Scientist: The target is bacterial 7,8-dihydroneopterin aldolase: MDSIRINDLKIPARHGVYDFEKSKDGIFEIDLELFCNLKGAGISDRLGDTLDYQEIISFTIEEFTKKRYKLVEAVAESVCRRLLKEFQIEKVVIRVRKPHAPIKADFKNVEVELTRVKK

The starting design is a 92-residue minibinder: DKLAREVFEMARETAREVVENGVSEKAKRLLKRLSKLYELYIRQANKLRIFDETFLAVMSHFARIKHAIEEPEPDTIEEMREVLEEVEALLQ

The predicted pose of the binder on its target:
């Protein structure tokens, strides 16, 4: 199945349960893989036959920032469900990388990945 | 950007209304006006392919205000108080 990927979309938001997360924005990094049929658009060369990735980016930013969630899984779930509802997408994979928490360990980041399929 | 400032000014007025009077009919009318300014800004920014910090701030504050008015939650007033503070800082 064909796909469009949006890589490393950076969104300021305040998701989480820590006090510093409630008082200021962190920069979340988001990857989207949007599985859809691109054959029609590839043949027609018509903008109306493909996914409007500018609209999807705008929609994702709006969904990601409209409210605060305690869990990254929750905001990721909301984004996936809304994308599948509002766009002609058969399957979405979202990856969300949360800003580094003050944890005494050596790691780069924590990443949550969800896969959701249109029912 | 002059249009971004207009969006922030309307966002401030809308958030202030929610903070002071809750999700009133005035707040809903202000949201409609804010939405029109927001759509104009987004179309212009998309045409010019602008995705800077101002673009993200406009989108974030609009999304928070829209959600607060259309789907109010127990923390709606506190959320709008935070939006108001942030937008006021941007307008200084």
């Amino acid at each position: 199945m064909d796909s469009i990927r949006i890589n490393d979309l950076k969104i300021p938001a305040r998701h989480g349960v820590y006090d510093f997360e409630k008082s200021k924005d962190g920069i979340f990094e988001i990857d989207l893989e949007l599985f859809c049929n691109l054959k029609g658009a590839g043949i027609s060369d018509r903008l109306g036959d493909t996914l409007d990735y500018q609209e999807i980016i705008s929609f994702t930013i709006e969904e990601f920032t409209k409210k605060r969630y305690k869990l990254v899984e929750a905001v990721a779930e909301s984004v996936c469900r809304r994308l599948l509802k509002e766009f002609q997408i058969e399957k979405v994979v979202i990856r969300v990388r949360k800003p580094h928490a003050p944890i005494k360990a050596d790691f780069k980041n924590v990443e949550v990945e969800l896969t959701r399929v249109k029912k | 950007d002059k249009l971004a400032r207009e969006v922030f000014e309307m966002a401030r007025e809308t958030a202030r209304e929610v903070v002071e009077n809750g999700v009133s009919e005035k707040a809903k009318r202000l949201l409609k006006r804010l939405s029109k300014l927001y759509e104009l800004y987004i179309r212009q920014a998309n045409k010019l392919r602008i995705f800077d910090e101002t673009f993200l701030a406009v989108m974030s504050h609009f999304a928070r205000i829209k959600h607060a008015i259309e789907e109010p939650e127990p923390d709606t007033i506190e959320e709008m108080r935070e939006v108001l503070e942030e937008v006021e800082a941007l307008l200084q």

Colleague: The structures and outcomes here are all computed predictions, with no lab measurement behind them.

Scientist: Binder Leu56, in helix 3, has no assignable contacts, since the starting design cannot be placed reliably on the target. Does p.Leu56Val improve or worsen predicted binding?

Colleague: Neither; it looks neutral. With the shorter valine the placement is still uncertain, and the starting design remains the current lead.

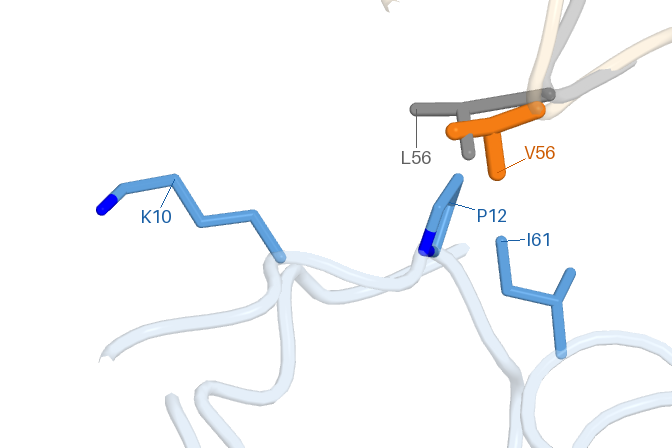
Close-up of p.Leu56Val, with the old side chain gray, the new one orange, and target Lys10, Pro12 and Ile61 blue. These views use one predicted model apiece and draw its polar contacts as dashes; a bond that most other predictions lack is treated as absent in the text.

Scientist: Binder Glu82, in helix 4, likewise has no known partner. Is the p.Glu82Asp mutant expected to bind worse?

Colleague: No, about equally. Aspartate keeps the charge with less reach, and there is still no dependable complex to interpret. The mutation is not kept.

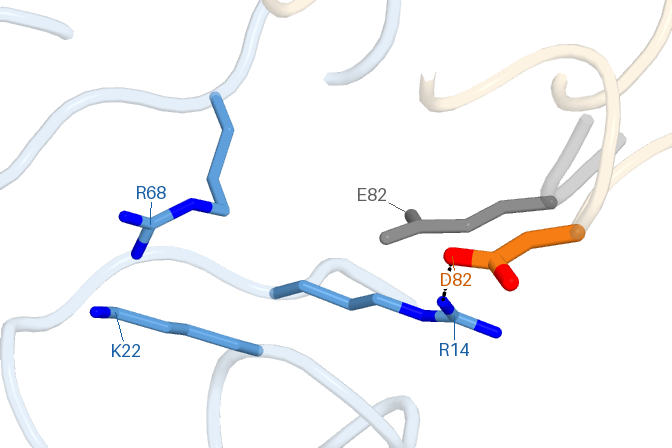
Close-up of p.Glu82Asp with target Arg14, Lys22 and Arg68.

Scientist: The contacts of binder Ile42, in helix 2, are also undefined. Is p.Ile42Lys predicted to be a poorer binder than the current lead?

Colleague: No, a far better one, and it becomes the current lead. The binder now docks in a defined way, with Lys42 forming a salt bridge to target Glu62. A polar side chain probably suits this acidic stretch of target helix better than a purely hydrophobic one.

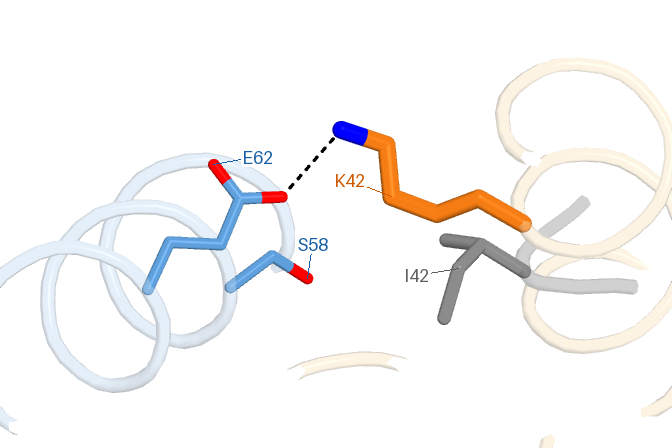
Close-up of p.Ile42Lys with target Ser58 and Glu62.

Scientist: Binder Ala63, in helix 3, rests against target Glu62 and Lys66, while binder Glu73, in a loop, pairs with target Lys67. Does p.Ala63Tyr + p.Glu73Asp improve or worsen predicted binding?

Colleague: It worsens it greatly, so neither is kept. The mutant has no reliable placement. Tyrosine may crowd the target helix, or aspartate may fall short of the lysine; this pair cannot separate the two effects.

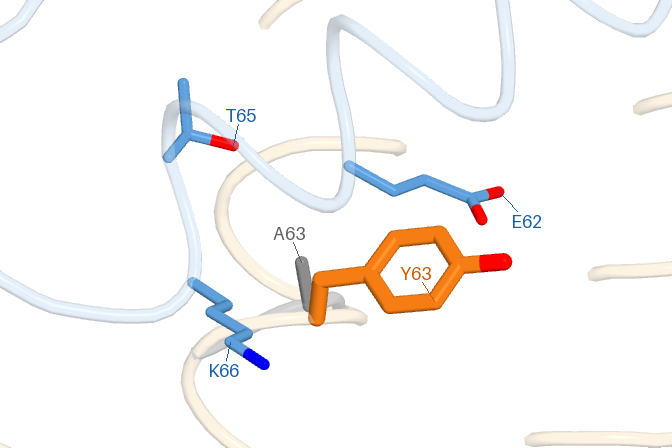
Close-up of p.Ala63Tyr, laid onto the earlier design's pose, with target Glu62, Thr65 and Lys66.

Scientist: Binder Phe62, in helix 3, makes no consistent contact with the target. Is p.Phe62Tyr expected to bind worse?

Colleague: No, about equally. Tyrosine finds no lasting partner either, which probably explains why its added hydroxyl matters little. The current lead stands.

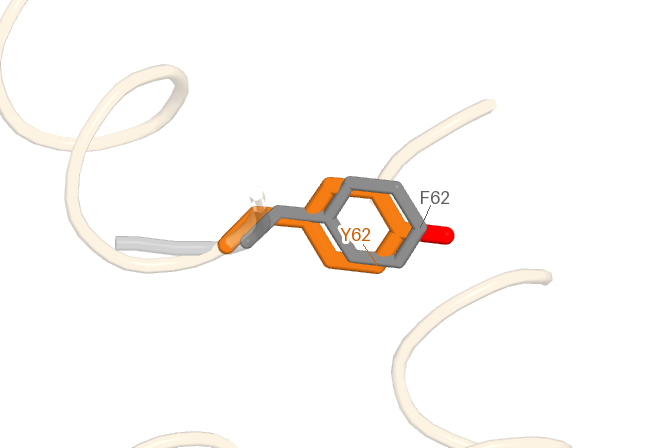
Close-up of p.Phe62Tyr, with no target residue near enough to draw.

Scientist: Binder Met59, in helix 3, lies against target Ser58, Ile61 and Glu62. Is p.Met59Phe modelled as a poorer binder than the current lead?

Colleague: Yes, far poorer, and methionine stays. The docking becomes uncertain. A flexible methionine can mould itself to the target helix, whereas a rigid ring is probably too bulky for that space.

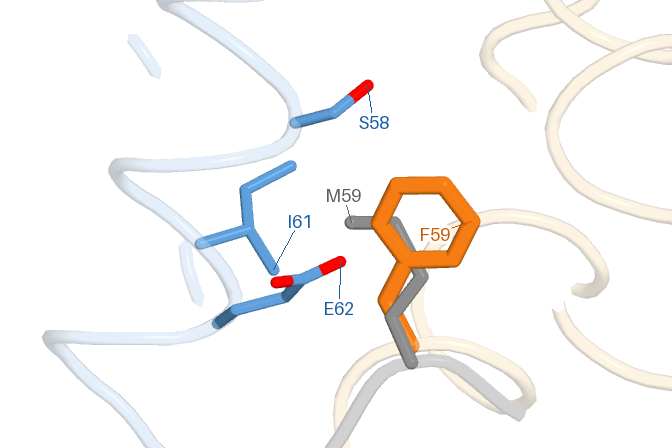
Close-up of p.Met59Phe with target Ser58, Ile61 and Glu62.

Scientist: In the current lead, binder Leu56 touches target Pro12, on a strand, and Ile61, on the helix. Does p.Leu56Gly raise or lower predicted affinity?

Colleague: It lowers it sharply and is dropped. No trustworthy complex remains. Glycine removes the side chain covering this hydrophobic patch and may also loosen binder helix 3.

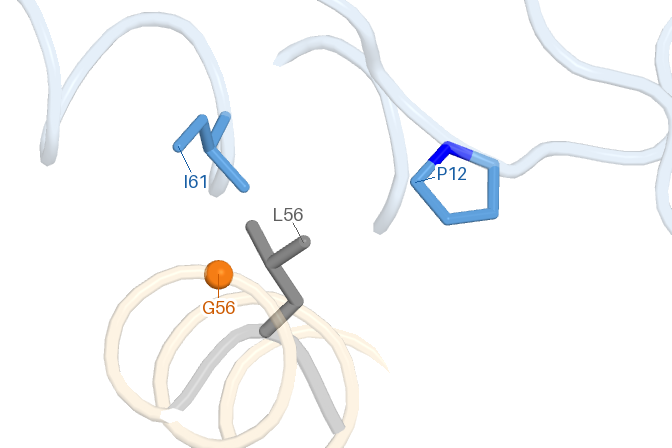
Close-up of p.Leu56Gly with target Pro12 and Ile61.

Scientist: Binder Tyr38, in helix 2, leans on target Glu62 and hydrogen-bonds to it. Is p.Tyr38Arg expected to bind worse?

Colleague: No, better, and it joins Lys42 in the current lead. Arg38 forms a salt bridge with target Glu62, while binder Lys42 switches from that residue to target Glu55. Binder Phe51 and Phe55 also gain packing against target Ile57 and Ser58, respectively. The likely benefit is that each of these target glutamates now has its own positive partner.

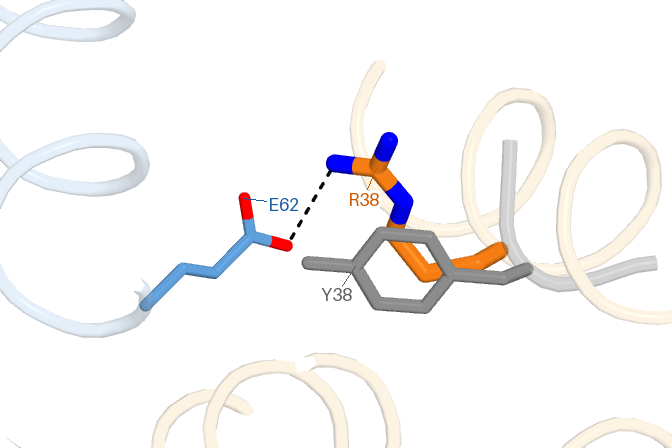
Close-up of p.Tyr38Arg with target Glu62.

Scientist: Binder Ala63 still sits against target Glu62 and Lys66. Is p.Ala63Tyr alone predicted to be a poorer binder than the current lead?

Colleague: Yes, much poorer, so alanine stays. The binder loses its defined position. Tyrosine is enough to do this by itself, probably because the helices approach too closely here to admit a ring.

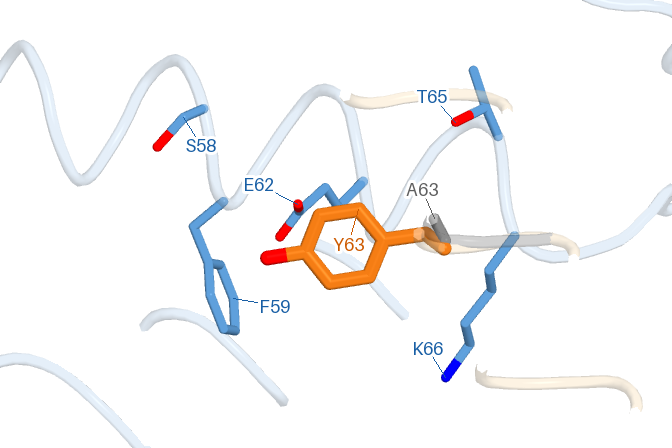
Close-up of p.Ala63Tyr, laid onto the earlier design's pose, with target Ser58, Phe59, Glu62, Thr65 and Lys66.

Scientist: Binder Leu56 still covers target Pro12 and Ile61. In this background, does p.Leu56Val improve or worsen computed binding?

Colleague: Neither; it looks neutral and is not adopted. Valine holds on to target Ile61 but loses Pro12, and binder Glu79 gains a salt bridge with target Arg68. A smaller hydrophobic side chain seems sufficient where glycine is not.

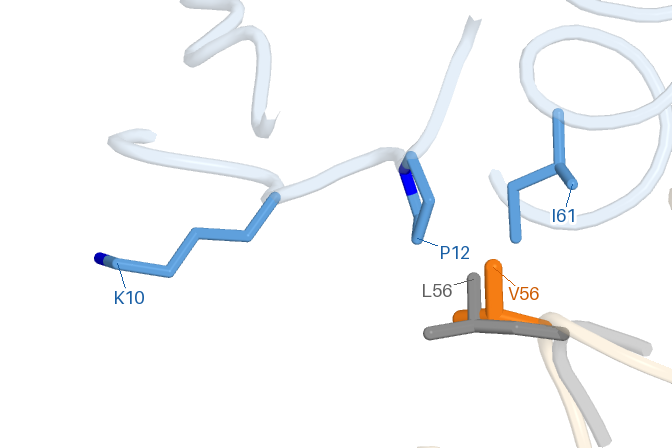
Close-up of p.Leu56Val with target Lys10, Pro12 and Ile61.

Scientist: With binder Ala63 against target Glu62 and Lys66, and binder Glu73 bridging to target Lys67, is p.Ala63Tyr + p.Glu73Tyr expected to bind worse?

Colleague: Yes, far worse, and both are discarded. The mutant cannot be docked with confidence. Removing the charge at binder position 73 may contribute, but Tyr63 alone already causes a large drop.

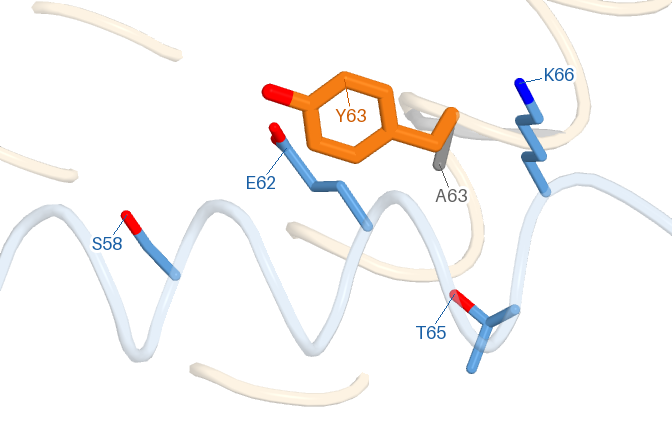
Close-up of p.Ala63Tyr, laid onto the earlier design's pose, with target Ser58, Glu62, Thr65 and Lys66.

Scientist: Binder Arg49, in a loop, only grazes target Gln54, and binder Leu56 meets target Pro12 and Ile61. Is p.Arg49Gly + p.Leu56Val modelled as a poorer binder than the current lead?

Colleague: No, a better one, and both mutations are carried forward. Gly49 hardly meets target Gln54 either, Val56 nestles against target Ile11 and Ile61, and binder Glu79 again pairs with target Arg68. Valine alone is neutral in the same background, so the gain seems to need Gly49, by itself or in combination. Glycine might let the loop turn more easily, but the contacts do not settle the reason.

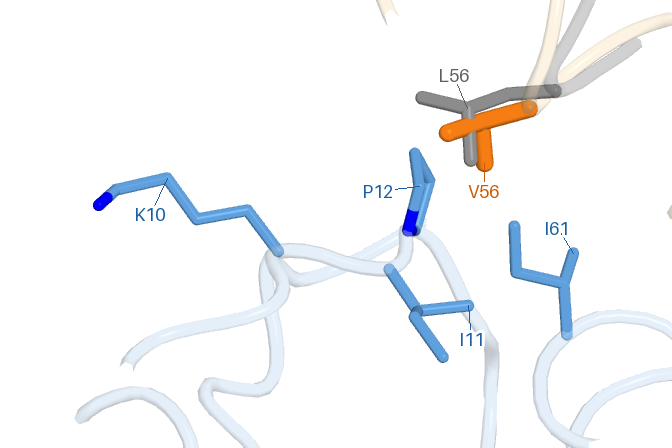
Close-up of p.Leu56Val with target Lys10, Ile11, Pro12 and Ile61.

Scientist: Binder Lys42 now forms a salt bridge with target Glu55 and touches target Ser58. Does p.Lys42Asn help or hurt predicted binding?

Colleague: Neither, so the current lead keeps lysine. Asparagine hydrogen-bonds to target Glu55 instead. With binder Arg38 present, a polar partner at this position appears sufficient even without a charge.

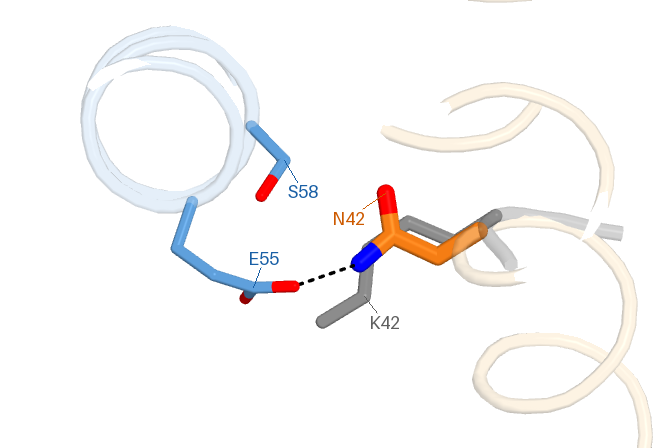
Close-up of p.Lys42Asn with target Glu55 and Ser58.

Scientist: Binder Arg38 pairs with target Glu62, and binder Met59 spans target Ser58, Ile61 and Glu62. Is p.Arg38Lys + p.Met59Ala expected to bind worse?

Colleague: No, about equally, and the current lead is unchanged. Lys38 preserves the salt bridge, Ala59 reaches only target Ile61, and binder Phe62 now touches target Glu62. At least in this combination, either positive residue seems to serve at 38, and position 59 appears to tolerate shrinking more readily than it does a ring.

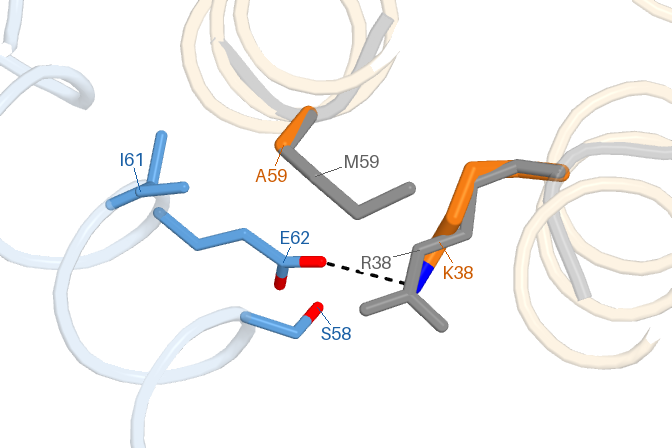
Close-up of p.Arg38Lys + p.Met59Ala with target Ser58, Ile61 and Glu62.

Scientist: Binder Glu86, in helix 4, forms a salt bridge with target Arg14 but lies near the like charge of target Asp25. Is p.Glu86Trp predicted to be a poorer binder than the current lead?

Colleague: Yes, poorer, so glutamate stays. Tryptophan lies against both target loop residues without pairing with either charge. The lost salt bridge probably outweighs the added packing and any relief from repulsion.

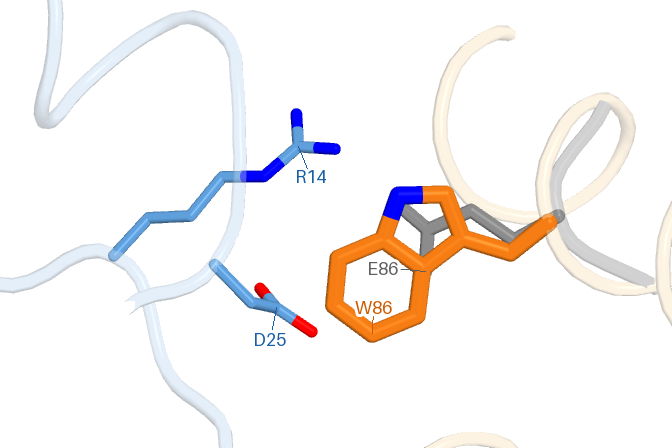
Close-up of p.Glu86Trp with target Arg14 and Asp25.

Scientist: Binder Lys42 engages target Glu55 and Ser58. Binder Arg64, in helix 3, lies along target Lys66, close to the similarly charged target Arg68. Does p.Lys42His + p.Arg64Trp improve or worsen modelled binding?

Colleague: It worsens it severely, and neither is retained. The complex is too uncertain to read contacts from. Since position 42 accepts asparagine, crowding by tryptophan is a plausible cause, but neither mutation is tested alone.

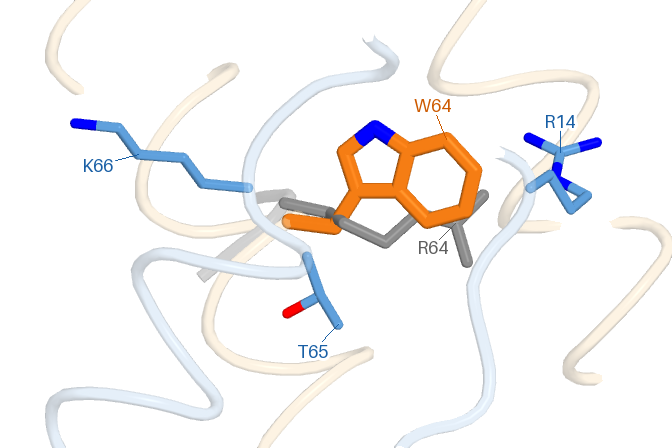
Close-up of p.Arg64Trp with target Arg14, Thr65 and Lys66.

Scientist: Binder Ala63 remains in contact with target Glu62 and Lys66. Is p.Ala63Leu expected to bind worse?

Colleague: Yes, far worse, and it is set aside. The binder again has no settled placement. Leucine behaves like tyrosine, suggesting that the trouble is bulk in general, aromatic or not.

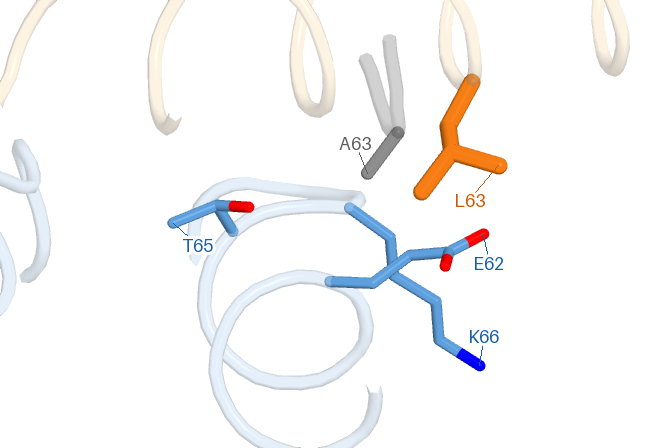
Close-up of p.Ala63Leu with target Glu62, Thr65 and Lys66.

Scientist: Which design comes out best overall?

Colleague: The one carrying p.Tyr38Arg + p.Ile42Lys + p.Arg49Gly + p.Leu56Val. It has a confidently modelled interface and is predicted to bind far better than the start. Its sequence is: DKLAREVFEMARETAREVVENGVSEKAKRLLKRLSKLRELYKRQANKLGIFDETFVAVMSHFARIKHAIEEPEPDTIEEMREVLEEVEALLQ

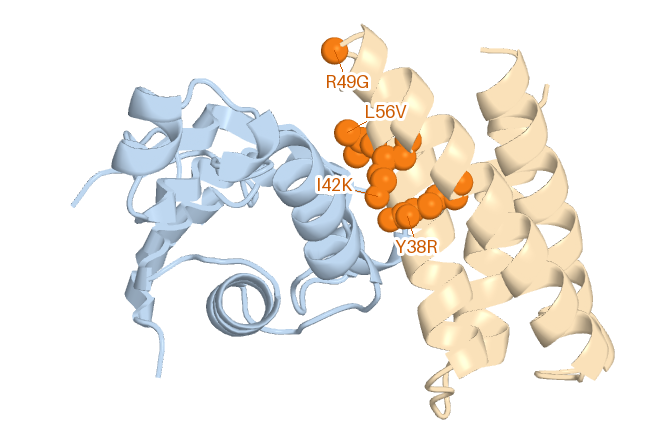
The whole final complex, with the target pale blue, the binder pale orange, and side chains that differ from the start as orange spheres.

Scientist: What does this target want from a binder?

Colleague: The predictions favor snug packing along the target helix, flanked by complementary charges. On one side, binder helix 2 meets target Glu62 and Glu55. They favor a positive residue at binder position 38 and a hydrogen-bond donor, lysine or asparagine, at 42. On the other side, binder Glu73, Glu79, Glu82 and Glu86 meet the basic target loops bearing Lys67, Arg68 and Arg14. Among these glutamates, the evidence is most direct for keeping Glu86.

In the middle, binder Phe51, Phe55, Val56 and Met59 cover target Ile11, Ile57, Ser58 and Ile61. Binder position 56 calls for a hydrophobic side chain such as valine or leucine, 59 for something flexible or small, and 63 for alanine. Glycine at loop position 49 is favored alongside Val56.

The predictions argue against bulk at binder position 63, phenylalanine at 59, glycine at 56, isoleucine at 42, and trading the salt bridge at 86 for a large hydrophobic ring.